Interviewer: A phenylalanine at the end of a helix, just before a flexible-looking loop, marks this site on an S100-Z-like protein from gobies. The binder is a nanobody, numbered sequentially along its chain.

The target is: MPKLAQGMATIKQVFDEYAKGDNQLSKAELSELLRKEFGMEPGQNAAADKMFNALDQDKSNSIDFKEFVTFVASLTLILNE

The starting nanobody is: QVQLQESGGGLVQAGGSLRLSCAASEHLDDIFALGWFRQAPGKEREFVAAIYIIFGPTYYADSVKGRFTISRDNAKRTQYLQMSSLKPEDTAVYYCAAGTGLYGVRPEEKYDYWGQGTQVTVSS

The predicted pose of the binder on its target:
């Protein structure tokens, strides 16, 4: 499988694992994802809340896959500064 | 109110080493970056080093790369700056900082919590 297609599939798989089949991440589900997949320390609750609010651009109180991909792309920029 | 406190500063010979410590008075749950800045007499405060909390990458000013190492111990709420191969131009007041900005680690405006500073003097 081509590298880009595999990367896209991995992003989708991670999102689906935490969204639990409703195609939306709740604040709690995003917090768990950040801790397990992104290495965020336990007890960074206000940071996780700030991140959720920044990603929830349409104020739906949940994060869809488009918002999640945008977040992943934004992190790539900060990680390669 | 959260307070940051630096320690470990002092006078050292050129080529020497120092380790700065920065302790937080309580757990910070709203931060995305931990950083060190410095200000020499007559100069503006400048970025030295930082850790971003997502994946934990480290960042250094070009002038200190390979000589300084930033690290942290979350259990102790402490961050460290290990300084080696010190030069007279490293003489400055060193400030630890913690930032609540989601992105960006180098601009000082991304940092909201600041220590009082500790003097480092490198003699020739």
């Amino acid at each position: 499988m081509p590298k880009l297609a595999q990367g896209m599939a991995t992003i989708k798989q991670v999102f689906d694992e935490y969204a639990k089949g409703d195609n939306q991440l709740s604040k709690a589900e995003l917090s768990e994802l950040l801790r397990k997949e992104f290495g965020m320390e336990p007890g960074q609750n206000a940071a996780a809340d700030k991140m959720f609010n920044a990603l929830d651009q349409d104020k739906s109180n949940s994060i869809d896959f488009k918002e999640f991909v945008t977040f992943v792309a934004s992190l790539t920029l900060i990680l390669n500064e | 109110q959260v307070q940051l406190q630096e320690s470990g500063g002092g006078l050292v010979q050129a080529g020497g080493s120092l380790r700065l410590s920065c302790a937080a008075s309580e757990h910070l749950d709203d931060i995305f970056a931990l950083g060190w800045f410095r200000q020499a007499p007559g100069k503006e405060r400048e970025f030295v080093a930082a850790i971003y909390i997502i994946f934990g990458p480290t960042y250094y000013a070009d002038s200190v790369k390979g000589r300084f190492t930033i690290s942290r111990d979350n259990a102790k709420r402490t961050q460290y700056l290990q300084m080696s191969s010190l030069k007279p131009e490293d003489t400055a007041v060193y400030y630890c900082a913690a930032g609540t900005g989601l992105y960006g680690v180098r601009p000082e405006e991304k940092y909201d919590y600041w220590g009082q500073g500790t003097q480092v003097t490198v003699s020739s």

How do they meet?

Designer: That residue is the target's Phe38, which forms a hydrophobic surface with Met51, Leu75, Ile78 and Leu79. The nanobody's CDR2 and CDR3 cover it, while CDR1 follows the target loop around Gln44. Every structure here, and every change in binding, is computed rather than measured.

Interviewer: What does Y52D+I53F+L102R do to the nanobody?

Designer: It is predicted to impair binding, and no reliable pose emerges. Binder Tyr52 lies against target Ile78, and binder Leu102 against Met51. Putting charges on those nonpolar surfaces is probably costly, though Phe53 may contribute too.

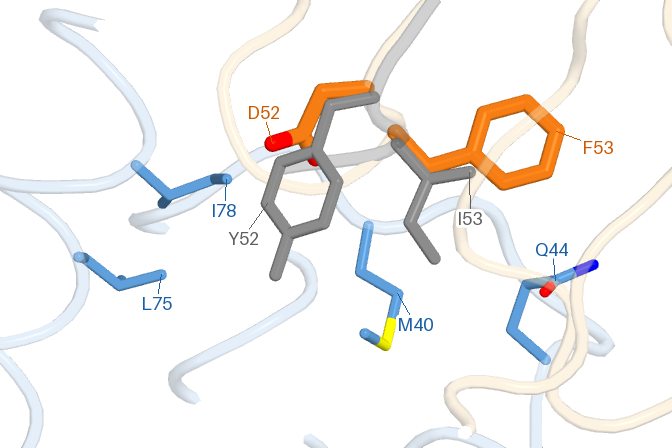
Y52D and I53F overlaid on the earlier pose near target Met40, Gln44, Leu75 and Ile78, with old side chains gray, new ones orange and target residues blue. Only one of the repeated predictions is pictured each time, with dashes for its possible hydrogen bonds; some don't hold up in repeat predictions, and the text doesn't count them.

Interviewer: And F55L+G101K?

Designer: A predicted loss, with the placement uncertain. In the start, CDR2's Phe55 touches target Phe38 and Leu79, while CDR3's Gly101 has no steady partner. Either the reshaped side chain or the added lysine could be responsible.

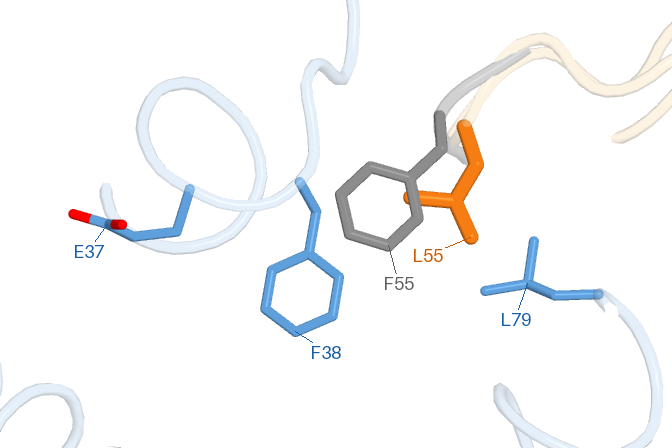
F55L overlaid on the earlier pose beside target Phe38 and Leu79.

Interviewer: What about H27S+D30M, in CDR1?

Designer: The modelled interaction gets weaker, and the pose is unresolved. Binder His27 hydrogen-bonds to the backbone of target Gly43, which a short serine may not reach. Binder Asp30 only grazes the target.

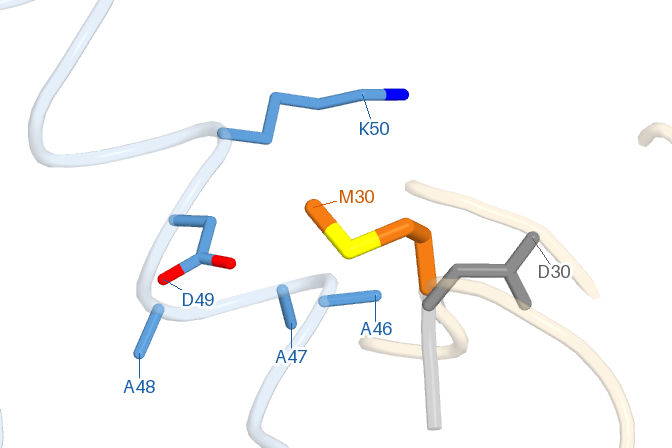
D30M overlaid on the earlier pose near target Ala46, Ala47 and Lys50.

Interviewer: How does D30Y+I53R+I54F fare?

Designer: Predicted affinity is lower, with no dependable complex to inspect. Binder Ile54 nestles among target Phe38, Met51 and Leu75, so a ring might crowd it, but all three substitutions add bulk. The start remains the current lead.

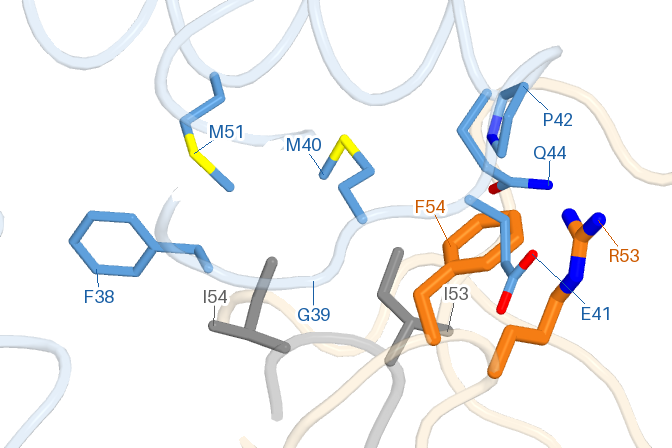
I54F and I53R overlaid on the earlier pose near target Phe38, Met40 and Met51.

Interviewer: And H27Y+I53L?

Designer: A predicted gain, making this the current lead. Where histidine reaches just Gly43, Tyr27 hydrogen-bonds to target Glu41, Gln44 and the Pro42 backbone. Binder Ile31 also gains a backbone bond to Gln44. Leu53 stays peripheral, so the tyrosine's longer reach is the likelier explanation.

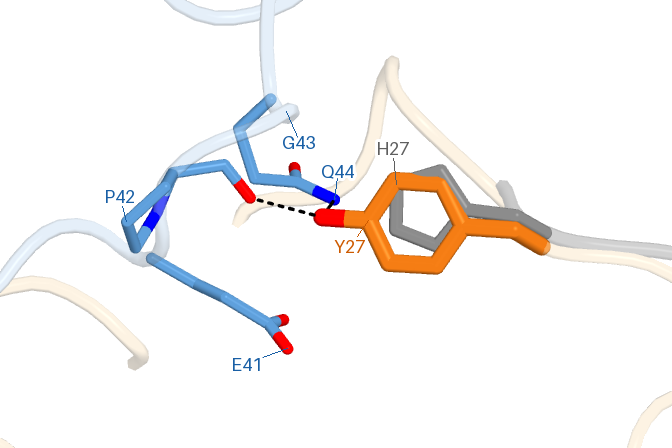
H27Y beside target Glu41, Pro42, Gly43 and Gln44.

Interviewer: What happens with I54L+Y59F+L102W?

Designer: The modelled interaction gets stronger, and all three are kept. Trp102 extends beyond leucine's contact with target Met51 to Ala54, Phe71 and Ser74. Leu54 keeps Phe38 but trades Met51 and Leu75 for Met40. Phe59 lacks the hydroxyl that bonded to Ile78's backbone and rests against that residue instead. Wider nonpolar coverage plausibly outweighs this loss and that of Tyr27's bond to Pro42.

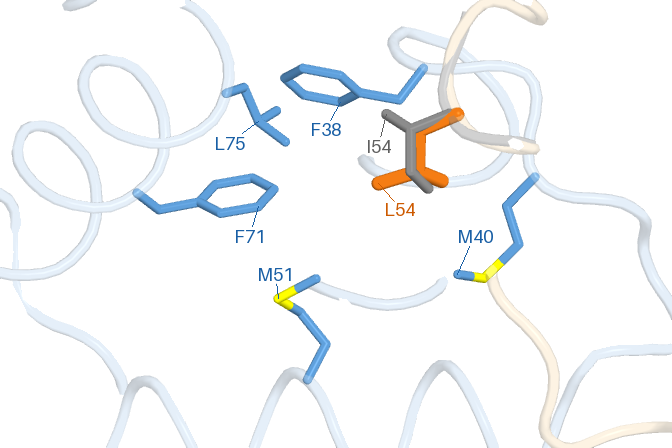
I54L among target Phe38, Met40, Met51 and Leu75.

Interviewer: And Y27H+Y52H+W102L?

Designer: A large predicted loss, without a trustworthy pose. Two substitutions undo the broader contacts of binder Tyr27 and Trp102. The third puts a smaller, more polar ring where Tyr52 covers target Leu75 and Ile78. Their shares cannot be separated.

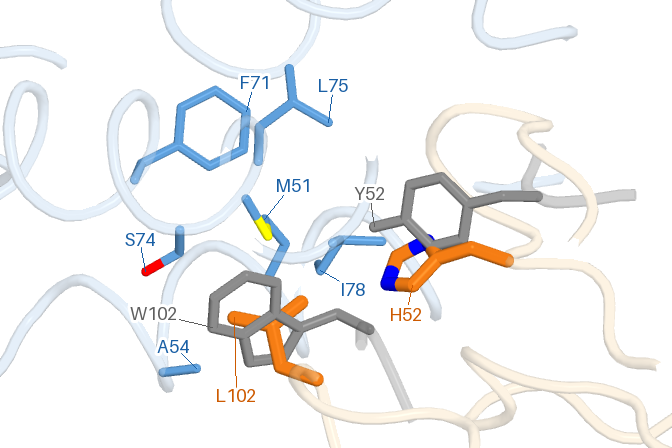
W102L and Y52H near target Met51, Phe71, Leu75 and Ile78.

Interviewer: What of G101S+Y103L, in CDR3?

Designer: It is predicted to improve binding and becomes the current lead. Ser101, like glycine, only brushes target Lys50, and Leu103 touches Ile78 less than tyrosine does. Binder Leu54 picks up Leu75, but Phe59 loses Ile78 and Trp102 loses Ser74. The contacts don't readily explain the gain.

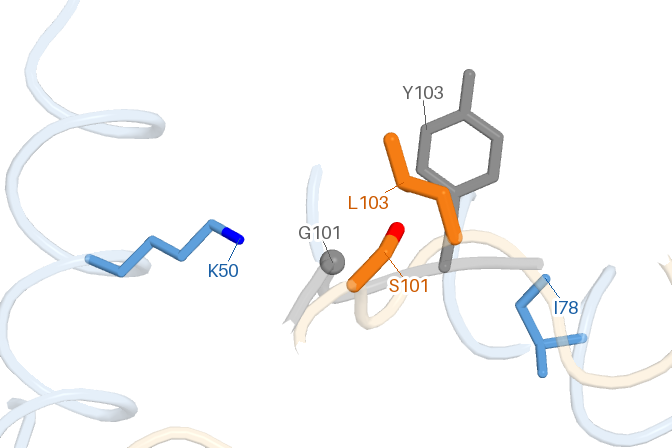
Y103L and G101S near target Lys50 and Ile78.

Interviewer: How about Y27R+I31V+S101T?

Designer: Predicted affinity is lower. Arg27 finds no lasting partner despite the nearby acidic Glu41, so the tyrosine's hydrogen bonds disappear. Val31 also loses the backbone bond to target Gln44, while Thr101 changes little. A looser hold on the target loop is the likely cost.

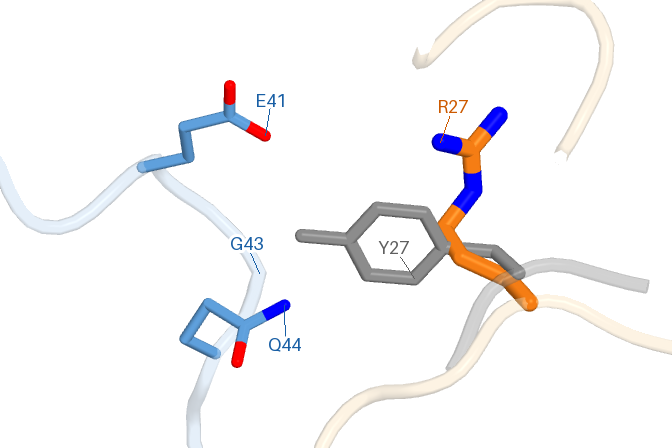
Y27R beside target Glu41, Gly43 and Gln44.

Interviewer: And Y27N+F32W+V105I?

Designer: The modelled interaction gets much weaker. Asn27 falls out of steady contact with the target loop. Trp32 bonds to the Ala47 backbone but gives up phenylalanine's contact with Met40, and binder Thr100 loses its bond to Lys50. Ile105 now reaches target Ile78, apparently without compensating.

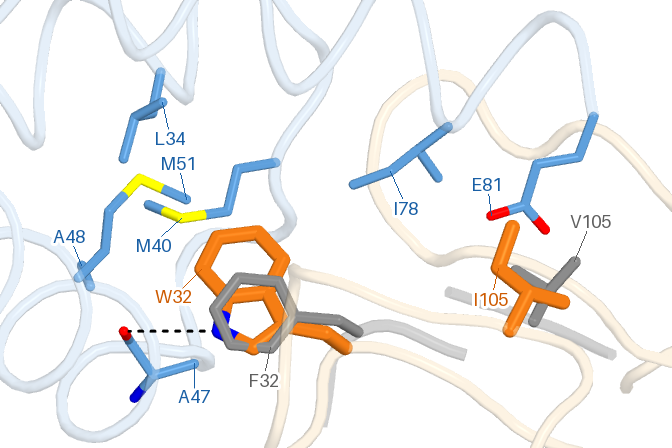
F32W and V105I near target Met40, Ala47, Met51 and Ile78.

Interviewer: What does Y27H+L54I show?

Designer: A predicted loss. Ile54 keeps leucine's partners and adds target Met51, whereas His27 exchanges the Glu41 and Gln44 bonds for a bond to the Gly43 backbone. That points toward the tyrosine mattering, without isolating it.

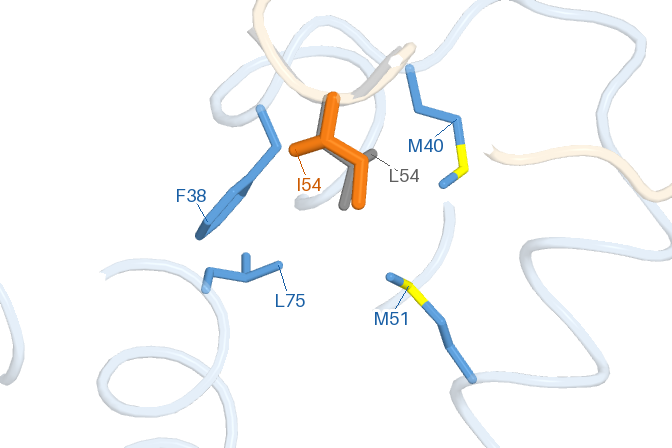
L54I among target Phe38, Met40, Met51 and Leu75.

Interviewer: And D30Y+L54Y+V105M?

Designer: Predicted affinity is far lower, and the nanobody cannot be placed with confidence. Binder Asp30 and Val105 sit at the margins, but Leu54 fits among target Phe38, Met40 and Leu75. As with the earlier phenylalanine, a ring may be too large there, although both variants also carry D30Y.

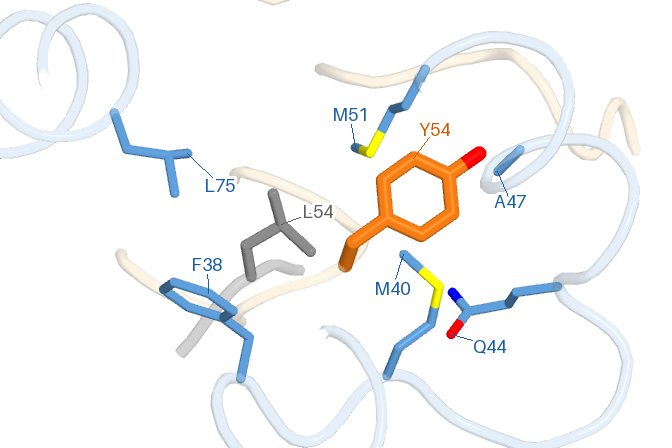
L54Y near target Phe38, Met40, Met51 and Leu75.

Interviewer: What about Y52K+G104S?

Designer: It is predicted to impair binding severely, leaving no settled pose. Binder Tyr52 spans target Leu75, Ile78 and Leu79, a greasy surface offering lysine no opposite charge. Replacing Gly104 could also restrict the shape of CDR3.

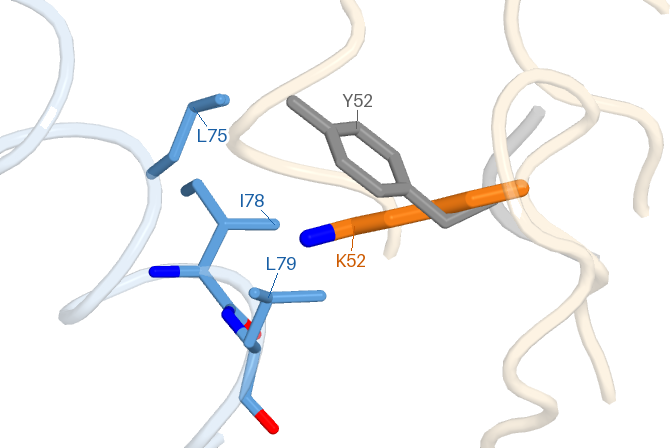
Y52K overlaid on the earlier pose against target Leu75, Ile78 and Leu79.

Interviewer: And L28M+F55I?

Designer: The modelled interaction gets stronger, so this becomes the current lead. Met28 retains the backbone bond to target Gln44. Ile55 keeps both the backbone bond to Phe38 and the packing against Phe38 and Leu79. Unchanged partners leave the gain unexplained, but position 55 evidently needs no ring.

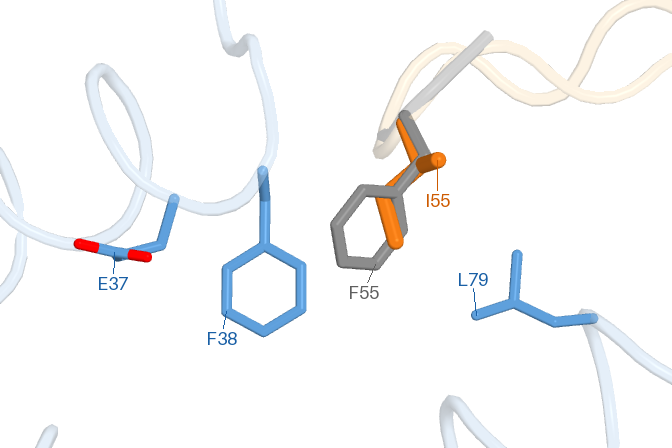
F55I beside target Glu37, Phe38 and Leu79.

Interviewer: How does F32W+P57N+G104I come out?

Designer: As a large predicted loss. Trp32 and Asn57 keep their predecessors' partners, and Ile104 makes no steady contact. However, binder Ile55 loses its backbone bond to target Phe38, and Asp30 loses its own to Gln44. Added bulk, or altered loop shape without the proline and glycine, may shift the main chain.

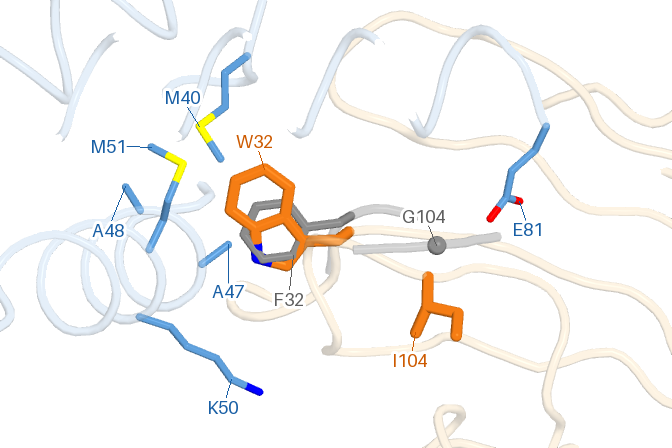
F32W and G104I near target Met40, Ala47, Met51 and Glu81.

Interviewer: And Y27L+R106N?

Designer: The modelled interaction gets far weaker, with no convincing pose. Leucine's side chain cannot make Tyr27's hydrogen bonds to target Glu41 and Gln44. Binder Arg106 only skims Glu81, though removing its charge might matter too.

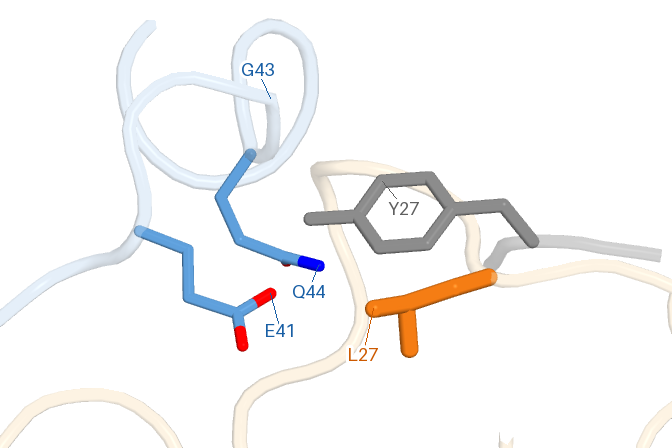
Y27L overlaid on the earlier pose beside target Glu41, Gly43 and Gln44.

Interviewer: What about D29T+L103W?

Designer: Predicted affinity is much lower. Thr29 preserves the backbone bonds to target Ala46 and Ala47, and Trp103 touches Ile78 more than leucine does, but binder Leu54 loses Leu75. Aspartate may suit the start of that target helix, where negative charge is generally favorable. The contacts alone hardly explain so large a drop.

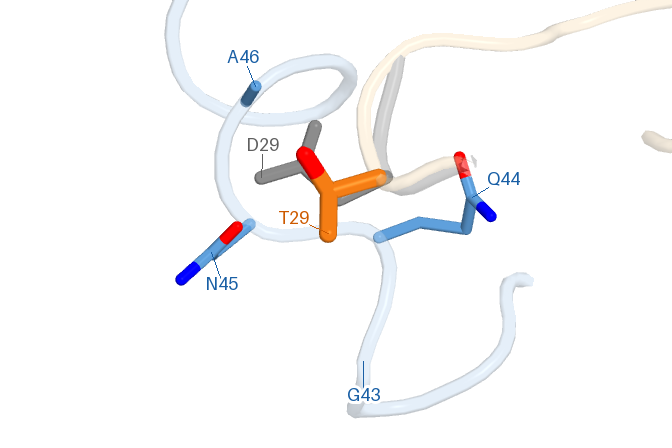
D29T near target Gln44, Asn45 and Ala46.

Interviewer: And F32L+L103I?

Designer: It is predicted to impair binding substantially. Binder Phe32 bridges target Met40, Ala47 and Met51, whereas leucine holds only Ala47. Ile103 stays marginal, and binder Tyr52 loses Leu75. Leu54 picks up Met51, but the smaller residue at 32 probably leaves the surface underfilled.

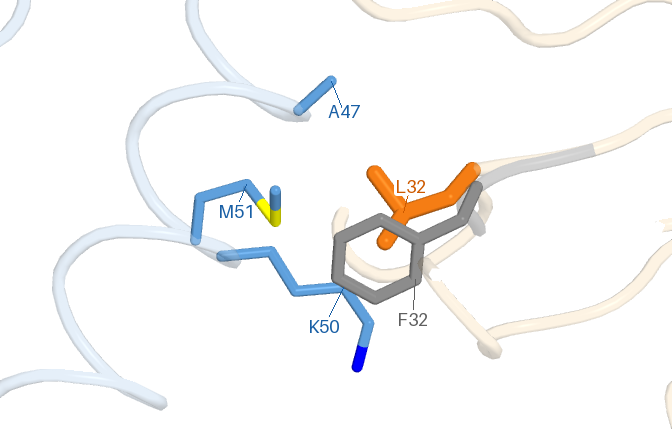
F32L near target Ala47, Lys50 and Met51, with the old binder overlaid on the new pose.

Interviewer: What does F32I+I55K do?

Designer: It brings a large predicted loss. Ile32 retains only target Met51. Lys55 keeps its hold on Phe38 but loses Leu79, and binder Tyr27 loses its bond to Glu41. Both substitutions thin the hydrophobic packing, a likely cause.

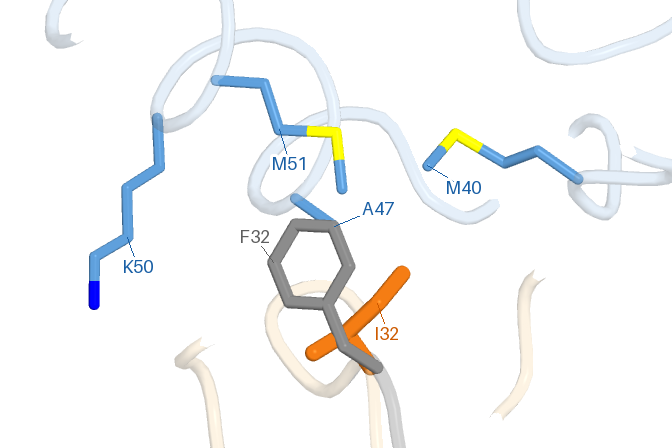
F32I near target Met40, Ala47, Lys50 and Met51.

Interviewer: Which design comes out best overall?

Designer: The one carrying H27Y+L28M+I53L+I54L+F55I+Y59F+G101S+L102W+Y103L. Its predicted affinity is far higher than the start's, and its modelled interface is confident.

Its sequence is: QVQLQESGGGLVQAGGSLRLSCAASEYMDDIFALGWFRQAPGKEREFVAAIYLLIGPTFYADSVKGRFTISRDNAKRTQYLQMSSLKPEDTAVYYCAAGTSWLGVRPEEKYDYWGQGTQVTVSS

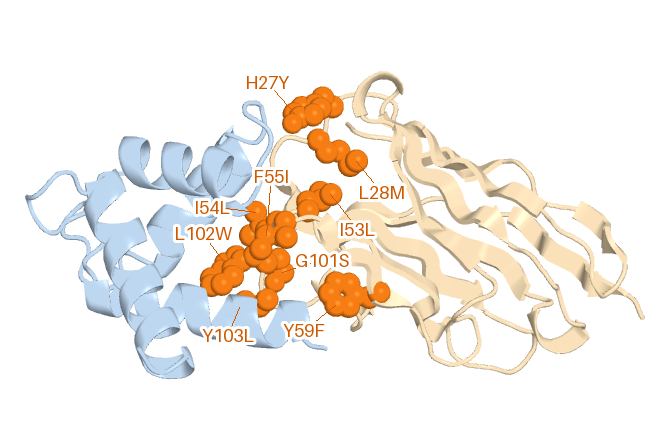
The final complex, with the target pale blue, the binder pale orange and side chains that differ from the start as orange spheres.

Interviewer: So what does this target want from a binder?

Designer: The predictions favor a polar grip on its loop beside closely fitted hydrophobic packing. For the grip, binder position 27 does best as tyrosine, bonding to target Glu41 and Gln44. The backbone of binder residues 28 to 31 holds Gln44, Ala46 and Ala47. Framework Arg72 adds a salt bridge to Glu41, and Thr100 a backbone bond to Lys50.

For the packing, they favor phenylalanine at 32 across target Met40, Ala47 and Met51, and tyrosine at 52 over Leu75, Ile78 and Leu79. Medium aliphatic side chains suit 54 and 55 around Phe38, binder Pro57 and Phe59 cover Leu79, and tryptophan at 102 lies on Met51.

They disfavor charges against the hydrophobic surface, rings at 54, resizing Phe32 and replacing Tyr27. Every variant combines substitutions, so these single-position preferences remain inferences.